Replacements in an antibody Fv against a DUF2442 domain-containing protein

The target is a DUF2442 domain-containing protein from unclassified Bacteroidota: MKNIKIEGFWNIIPKIKKISFHIKGKIQVDFEDGRSIIIPLLYFPSIKKLNTKERKKWYLFGNGFSFEDSNEVFHIEQILGNFQKYKHETK

The starting Fv, with heavy chain (HC) and light chain (LC) each numbered sequentially: VH: EVKLVESGGGLVQPGGSLRLSCATSGFTIGSYYMAWVRQPPGKALEWLAFIYTGSFGPTTDYSASVKGRFTISRDNSQSILYLQMNTLRAEDSATYYCARYSLKILGMDYWGQGTLVTVSA VL: QVLMTQTPLSLPVSLGDQASISCRSSQSLVNNQRFTQLEWYLQKPGQSPKLLIYKVSNRFSGVPDRFSGSGSGTDFTLKISRVEAEDLGVYYCFQVFYGPGTFGGGTKLEIK

Folding the sequences together gives this model.
């Protein structure tokens, strides 16, 4: 979240280290600084629709991540809850 | 046939503003990631910005050199990509290219011809 | 930011020679142990850049097989087995695995 100070992220731009799906119905995002955030897949329909095999094929891109079977990059600001900054594109 | 054509370059004084346009055809602009890349005369390429697609609307990323001064955007209905450049500096003088980024291969597979921006005091 | 260092800055060759261009990244470009993400572009004199190689070693459509990319981790090489006149120009490596995207400084392939 550029120009917004949040306790624990002061002067640090968190970098995504790893994506996992160990908790049913949720996505876990691990950061390089050792913190993790666990988010319900309800908020990510395009991830929720991926099967188990497809979810393992994640990759980092820019300041976010994507999946080999997806045409969408999930930005770090979306993960940190800055949803007002981003509009959902329809096809 | 995929085609990208930049326009809107020109001479501008420091502190001024310009908006560059990239007219696209032969593909659905909203289905691809799009980039702006610049090249000062005689110098290396510099990536400036991406605009992505996504369920939460288009997200954007910027290089540190332009973040806060430049804004990438697009009009999917007109198939036009934009770069709004504010608070221009002499070091922003360059040829500006737009490019299409393909997630299928992970590369900028089509580029425009470029438009020249000169920032002169 | 990931620094991309290219060597040499200028590479004079005779037509028919093999050419080798190096790119080094300041950190690993191995993405989730699935692939390494590095691109190569050629900018011919007076032209826009064009994609040559994606994901280290995959030739883009229409790129001749005399071009080959290799490397892993942080060290990457673009080779041209037999340089032709149409290969002259400036070669750039590029990464966007880590934001922001960064180009190398370029390597000018020219006739000696």
């Amino acid at each position: 979240m550029k120009n917004i100070k949040i306790e624990g992220f002061w002067n640090i731009i968190p970098k995504i280290k790893k994506i996992s799906f160990h908790i049913k119905g949720k996505i876990q995002v691990d950061f390089e600084d050792g913190r993790s955030i666990i988010i319900p897949l309800l908020y990510f329909p395009s991830i929720k629709k991926l099967n188990t095999k497809e979810r393992k094929k994640w990759y980092l891109f820019g300041n976010g991540f994507s999946f080999e079977d997806s045409n969408e990059v999930f930005h770090i600001e979306q993960i940190l809850g800055n949803f007002q900054k981003y509009k959902h594109e329809t096809k | 046939e995929v085609k990208l054509v930049e326009s809107g370059g020109g001479l501008v004084q420091p502190g001024g503003s310009l908006r560059l346009s990239c007219a696209t055809s032969g593909f659905t602009i909203g289905s691809y990631y799009m980039a702006w890349v610049r090249q000062p005369p005689g110098k290396a390429l510099e990536w400036l910005a991406f605009i992505y697609t996504g369920s939460f609307g288009p997200t954007t990323d910027y290089s540190a050199s332009v973040k806060g001064r430049f804004t990438i955007s697009r009009d999917n209905s007109q198939s036009i990509l934009y770069l709004q450049m504010n608070t221009l500096r002499a070091e922003d003088s360059a040829t500006y290219y737009c490019a299409r980024y393909s997630l299928k291969i992970l590369g900028m597979d089509y580029w425009g011809q470029g438009t020249l921006v000169t920032v002169s005091a | 930011q990931v620094l991309m260092t290219q060597t040499p800055l200028s590479l004079p060759v005779s037509l028919g020679d093999q050419a080798s261009i190096s790119c080094r990244s300041s950190q690993s470009l191995v993405n989730n142990q699935r692939f390494t993400q590095l691109e190569w572009y050629l900018q011919k004199p007076g032209q826009s850049p064009k994609l040559l190689i994606y994901k280290v070693s995959n030739r883009f459509s229409g790129v001749p097989d005399r071009f080959s990319g290799s490397g892993s981790g942080t060290d990457f090489t673009l080779k041209i087995s037999r340089v032709e006149a149409e290969d002259l120009g400036v070669y750039y490596c590029f990464q966007v695995f880590y934001g922001p995207g960064t180009f190398g400084g370029g390597t000018k392939l020219e006739i000696k």

All structures and effects are computed rather than measured, with each effect drawn from a comparison of predicted interfaces.

Variant 1. The replacement is HC tyrosine 101 to arginine, in CDR-H3, where the ring rests against target Phe61. The predicted effect is neutral, and the starting design remains the incumbent. Arginine still meets target Phe61, probably through its aliphatic stem. LC Gln37 gains a hydrogen bond to the target Leu60 backbone, while HC Tyr33 loses its bond to target Val73.

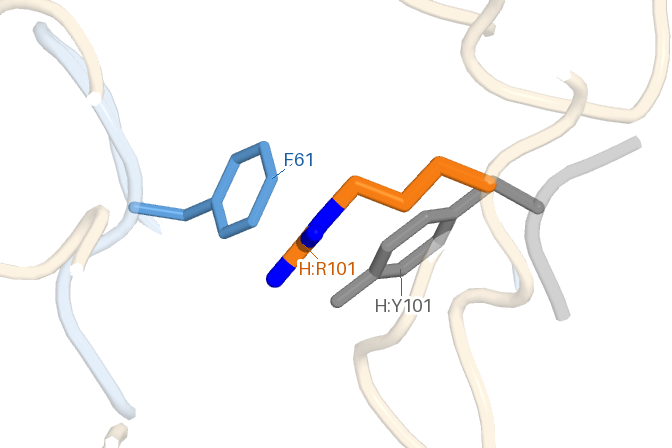
HC tyrosine 101 to arginine beside target Phe61, with the old side chain gray, the new one orange and the target blue. The close-ups each come from a single predicted structure, whose polar contacts are dashed; only those that persist from model to model count as bonds in the text.

Variant 2. HC glycine 57, which has no stable target contact, goes to arginine in CDR-H2. This is predicted to be harmless but no help, and the incumbent stays. Arginine finds no lasting partner either, which likely explains the indifference.

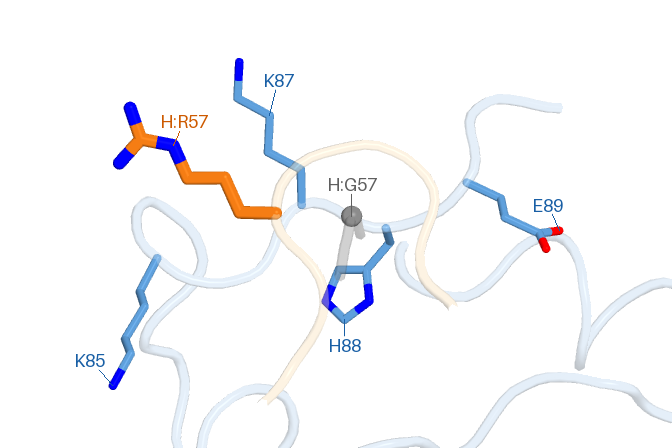
HC glycine 57 to arginine, with target Lys85, Lys87, His88 and Glu89.

Variant 3. HC glycine 54 to glutamine alters a CDR-H2 residue that only grazes target Glu72. Predicted binding is essentially unchanged, so glycine is kept. Glutamine makes no consistent contact. The HC Ser55 backbone loses its hydrogen bond to target Glu72 while HC Phe56 reaches target Phe74, and these shifts may cancel.

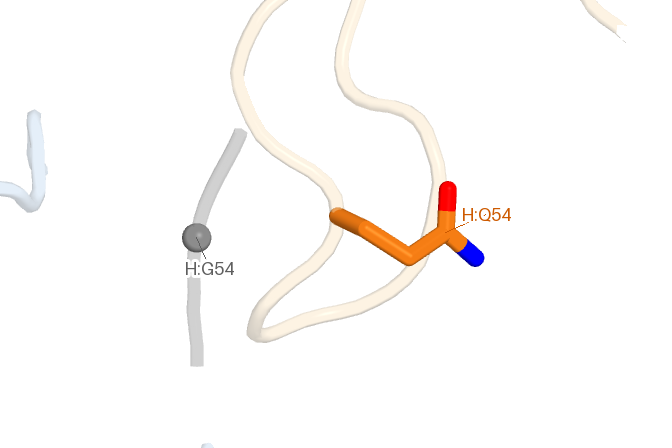
HC glycine 54 to glutamine, with the old binder laid onto the new pose and no target residue near enough to draw.

Variant 4. In CDR-L1, LC asparagine 32 goes to glutamine. The asparagine lies against target Trp58 and hydrogen-bonds to the backbone of target Lys56 and Trp58. Neither gain nor loss is predicted, and the incumbent stands. The longer amide still touches the tryptophan but gives up those bonds, suggesting that they contribute little.

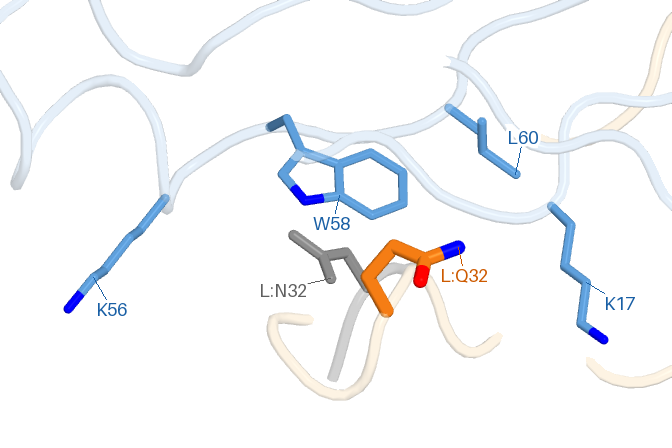
LC asparagine 32 to glutamine, with target Lys17, Lys56, Trp58 and Leu60.

Variant 5. LC valine 96 to glutamine falls in CDR-L3, where valine contacts target Phe61 and pairs backbone to backbone with target Gly62. The predicted effect is negligible, and valine stays. Glutamine preserves both interactions, plausibly because a main-chain hydrogen bond asks little of the side chain.

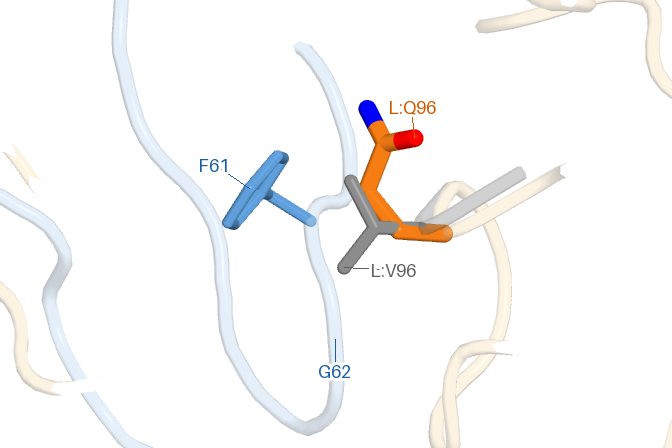
LC valine 96 to glutamine, with target Phe61 and Gly62.

Variant 6. LC arginine 34 to aspartate reverses a CDR-L1 charge. The arginine lies along target Lys57 and forms a salt bridge with target Glu68. Binding is predicted to stay about level, and the incumbent is retained. Aspartate holds neither contact, although LC Gln33 now bonds to the target Lys56 backbone. The salt bridge seems dispensable, as those exposed to water often are.

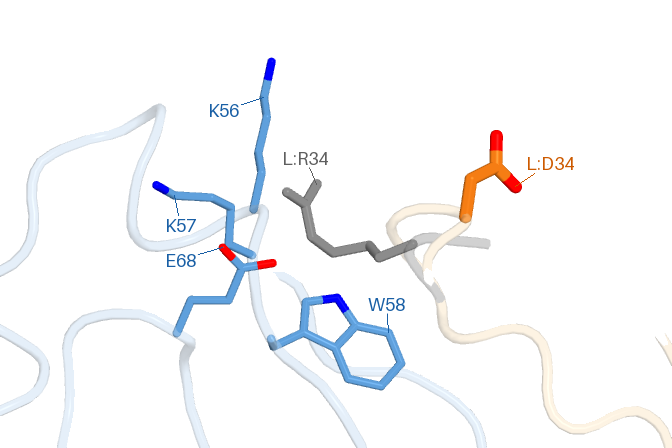
LC arginine 34 to aspartate, with target Lys56, Lys57, Trp58 and Glu68.

Variant 7. HC glycine 57 to methionine comes with HC proline 58 to asparagine. Neither original CDR-H2 residue engages the target consistently. The pair is predicted to be neutral and is not carried forward. The new residues also stay unengaged, and the loss of the hydrogen bond from HC Thr53 to the target Asn71 backbone appears to be tolerated.

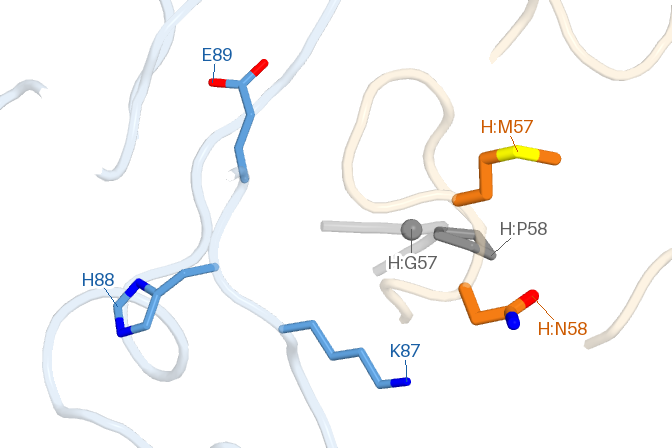
HC glycine 57 to methionine and proline 58 to asparagine, with target Lys87, His88 and Glu89.

Variant 8. LC phenylalanine 97, which leans on target Leu60 from CDR-L3, goes to valine. The result is a large predicted gain, and this variant becomes the incumbent. Valine keeps the Leu60 contact and adds a main-chain hydrogen bond with target Gly62, while LC Gln27 bonds to target Lys15. A compact, beta-branched side chain may let the loop settle more closely against the target backbone.

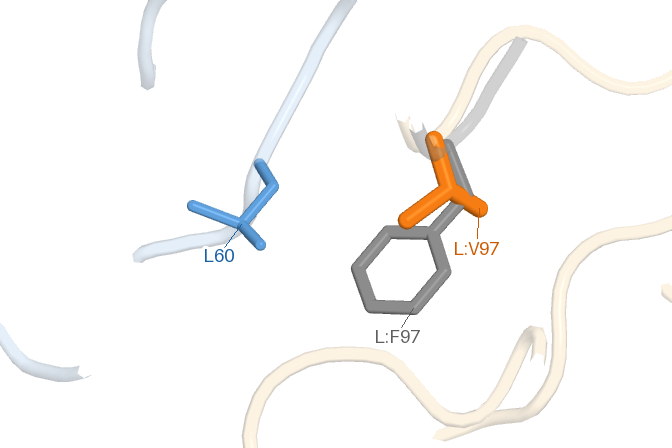
LC phenylalanine 97 to valine, with target Leu60.

Variant 9. HC tyrosine 52 to histidine is combined with HC phenylalanine 56 to leucine, both in CDR-H2. The tyrosine contacts target Phe61 and Val73, whereas the phenylalanine merely brushes target Tyr43, Phe44, Tyr86 and Thr90. Together the replacements are predicted to strengthen binding, and both join the incumbent. HC His52 retains target Phe61, HC Leu56 nestles against target Phe44, Gln78 and Phe83, and HC Leu103 now reaches target Phe61 and Val73. Better nonpolar fit may outweigh the hydrogen bonds lost to the backbone of target Asn63 and Asn71, but neither replacement can be credited alone.

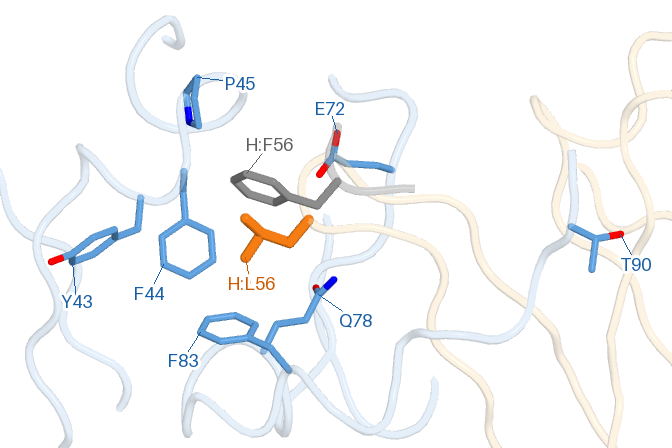
HC phenylalanine 56 to leucine, with target residues including Tyr43, Phe44, Gln78 and Phe83.

Variant 10. HC glycine 54, still just skimming target Glu72, goes to serine. The predicted effect is negative, so the incumbent holds. Serine finds no steady partner, the HC Ser55 backbone loses its bond to target Glu72, and HC Leu56 leaves target Phe44 and Gln78. Glutamine here broke the same bond without a predicted penalty, so a side chain may reshape the loop in a way that matters once HC Leu56 is seated.

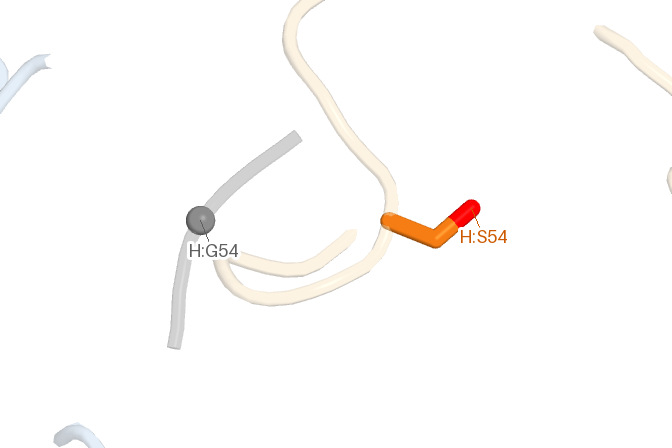
HC glycine 54 to serine, with the old binder laid onto the new pose and no target residue near enough to draw.

Variant 11. HC glycine 57 to tyrosine accompanies LC valine 96 to histidine. In the incumbent, the glycine backbone bonds to target Gln78, and the valine meets target Phe61 and Gly62. The combination is predicted to impair binding and is dropped. Histidine keeps valine's interactions, while tyrosine trades the Gln78 bond for contact with target Lys87. HC Ser55 loses its bonds to target Glu72, and HC Leu56 leaves target Phe44. A disturbed CDR-H2 is a plausible cause, though HC position 57 accepted arginine and methionine in the earlier loop and the histidine's share is unknown.

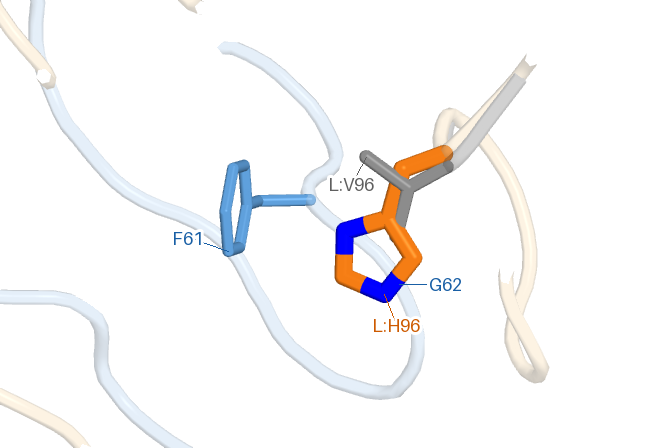
LC valine 96 to histidine, with target Phe61 and Gly62.

Variant 12. LC valine 97 to leucine lengthens a residue that touches target Leu60 and pairs with the target Gly62 backbone. A loss is predicted, and valine remains. Leucine keeps both interactions, and only the contact of LC Phe35 with target Glu68 disappears, so the contacts explain little. Valine's advantage over both leucine and phenylalanine may lie in its size or branching.

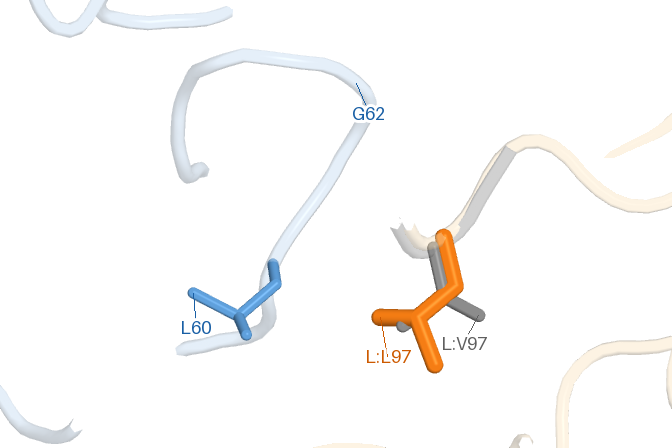
LC valine 97 to leucine, with target Leu60 and Gly62.

Variant 13. In CDR-H1, HC tyrosine 33 goes to leucine. The tyrosine lies against target Glu72 and Val73 and hydrogen-bonds to the latter's backbone. This replacement is predicted to improve binding and enters the incumbent. Leucine forgoes the bond and touches target Phe61 and Val73. HC His52 gains target Val73, and HC Thr53 contacts target Glu72 and bonds to the target Asn71 backbone, although HC Leu56 loses target Gln78. The smaller side chain probably suits this nonpolar patch and lets CDR-H2 approach the strand.

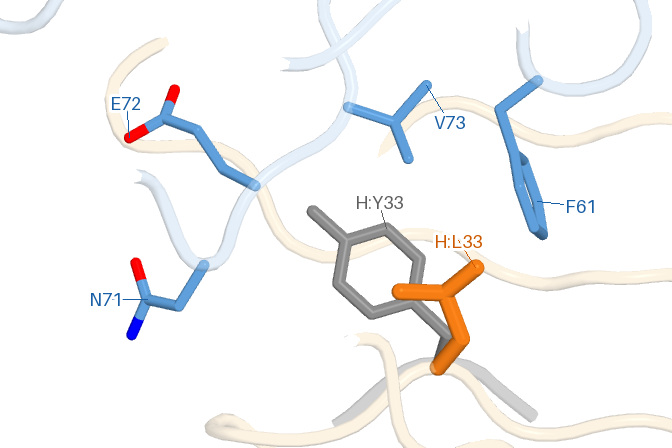
HC tyrosine 33 to leucine, with target Phe61, Asn71, Glu72 and Val73.

Variant 14. LC arginine 34 to glutamine is paired with LC glutamine 37 to glutamate in CDR-L1. The arginine engages target Lys57 and Glu68, and LC Gln37 lightly touches target Leu60 and Phe61. The pair is predicted to be harmful and is set aside. Neither new residue holds a contact, LC Phe35 leaves target Glu68, and HC Thr53 loses its main-chain bond with target Val73. Since removing the arginine was tolerated earlier, a new charge near nonpolar residues is the likelier cause, though it is not tested alone.

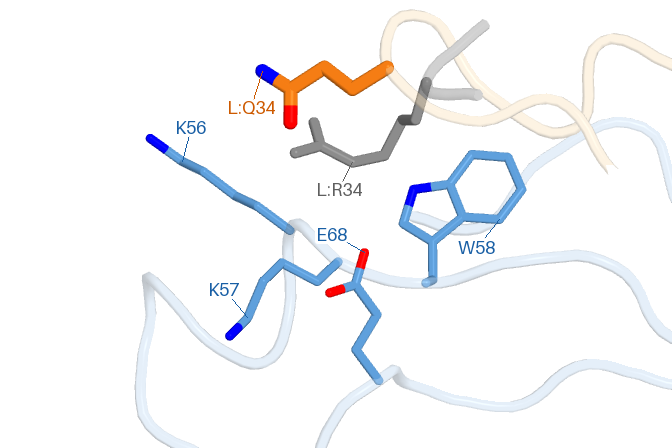
LC arginine 34 to glutamine, with target Lys56, Lys57, Trp58 and Glu68.

Variant 15. LC asparagine 31 goes to methionine in CDR-L1. The asparagine sits against target Tyr59 and Leu60 and hydrogen-bonds to the Leu60 backbone. This is predicted to weaken binding greatly, and the incumbent is unchanged. Methionine touches the same residues but lacks the bond, and HC Thr53 loses its bonds to the backbone of target Asn71 and Val73. The small amide likely anchors the loop and helps position the whole Fv.

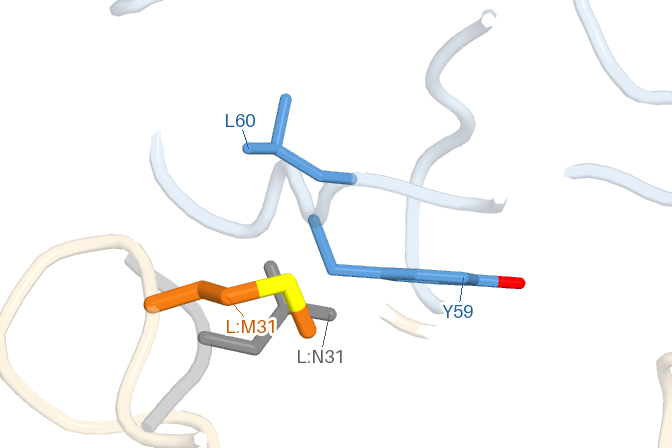
LC asparagine 31 to methionine, with target Tyr59 and Leu60.

The best design is variant 13, a large predicted gain over the start, with a confidently modelled interface. It carries HC tyrosine 33 to leucine, HC tyrosine 52 to histidine, HC phenylalanine 56 to leucine and LC phenylalanine 97 to valine.

Its sequence: VH: EVKLVESGGGLVQPGGSLRLSCATSGFTIGSYLMAWVRQPPGKALEWLAFIHTGSLGPTTDYSASVKGRFTISRDNSQSILYLQMNTLRAEDSATYYCARYSLKILGMDYWGQGTLVTVSA VL: QVLMTQTPLSLPVSLGDQASISCRSSQSLVNNQRFTQLEWYLQKPGQSPKLLIYKVSNRFSGVPDRFSGSGSGTDFTLKISRVEAEDLGVYYCFQVVYGPGTFGGGTKLEIK

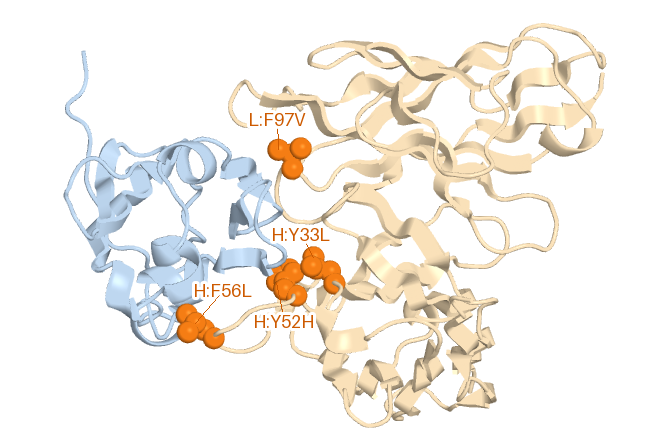
The final complex, with the target pale blue, the binder pale orange and side chains that differ from the start as orange spheres.

The predictions favor a binder that covers target Phe61 and Val73 with nonpolar surface and hydrogen-bonds to the nearby backbone. HC Leu33, Phe50, His52, Tyr101, Leu103 and Leu106 supply that cover, with leucine preferred to tyrosine at HC 33. HC Leu56, against target Phe44, is favored together with HC His52. LC Val96, Val97 and Gly99 pair with the target Gly62 backbone, and compact valine is the preferred choice among those tried at LC 97. The polar side chains to preserve are above all LC Asn31, at target Leu60, and probably HC Thr53 and Ser55, along target Asn71 to Val73.

The predictions disfavor methionine at LC 31, larger residues at LC 97 and serine at HC 54 once HC Leu56 is present. HC Tyr57 with LC His96, and LC Gln34 with LC Glu37, are disfavored as pairs. By contrast, the LC Asn32 hydrogen bonds and the LC Arg34 salt bridge can each be given up in the starting design at little predicted cost.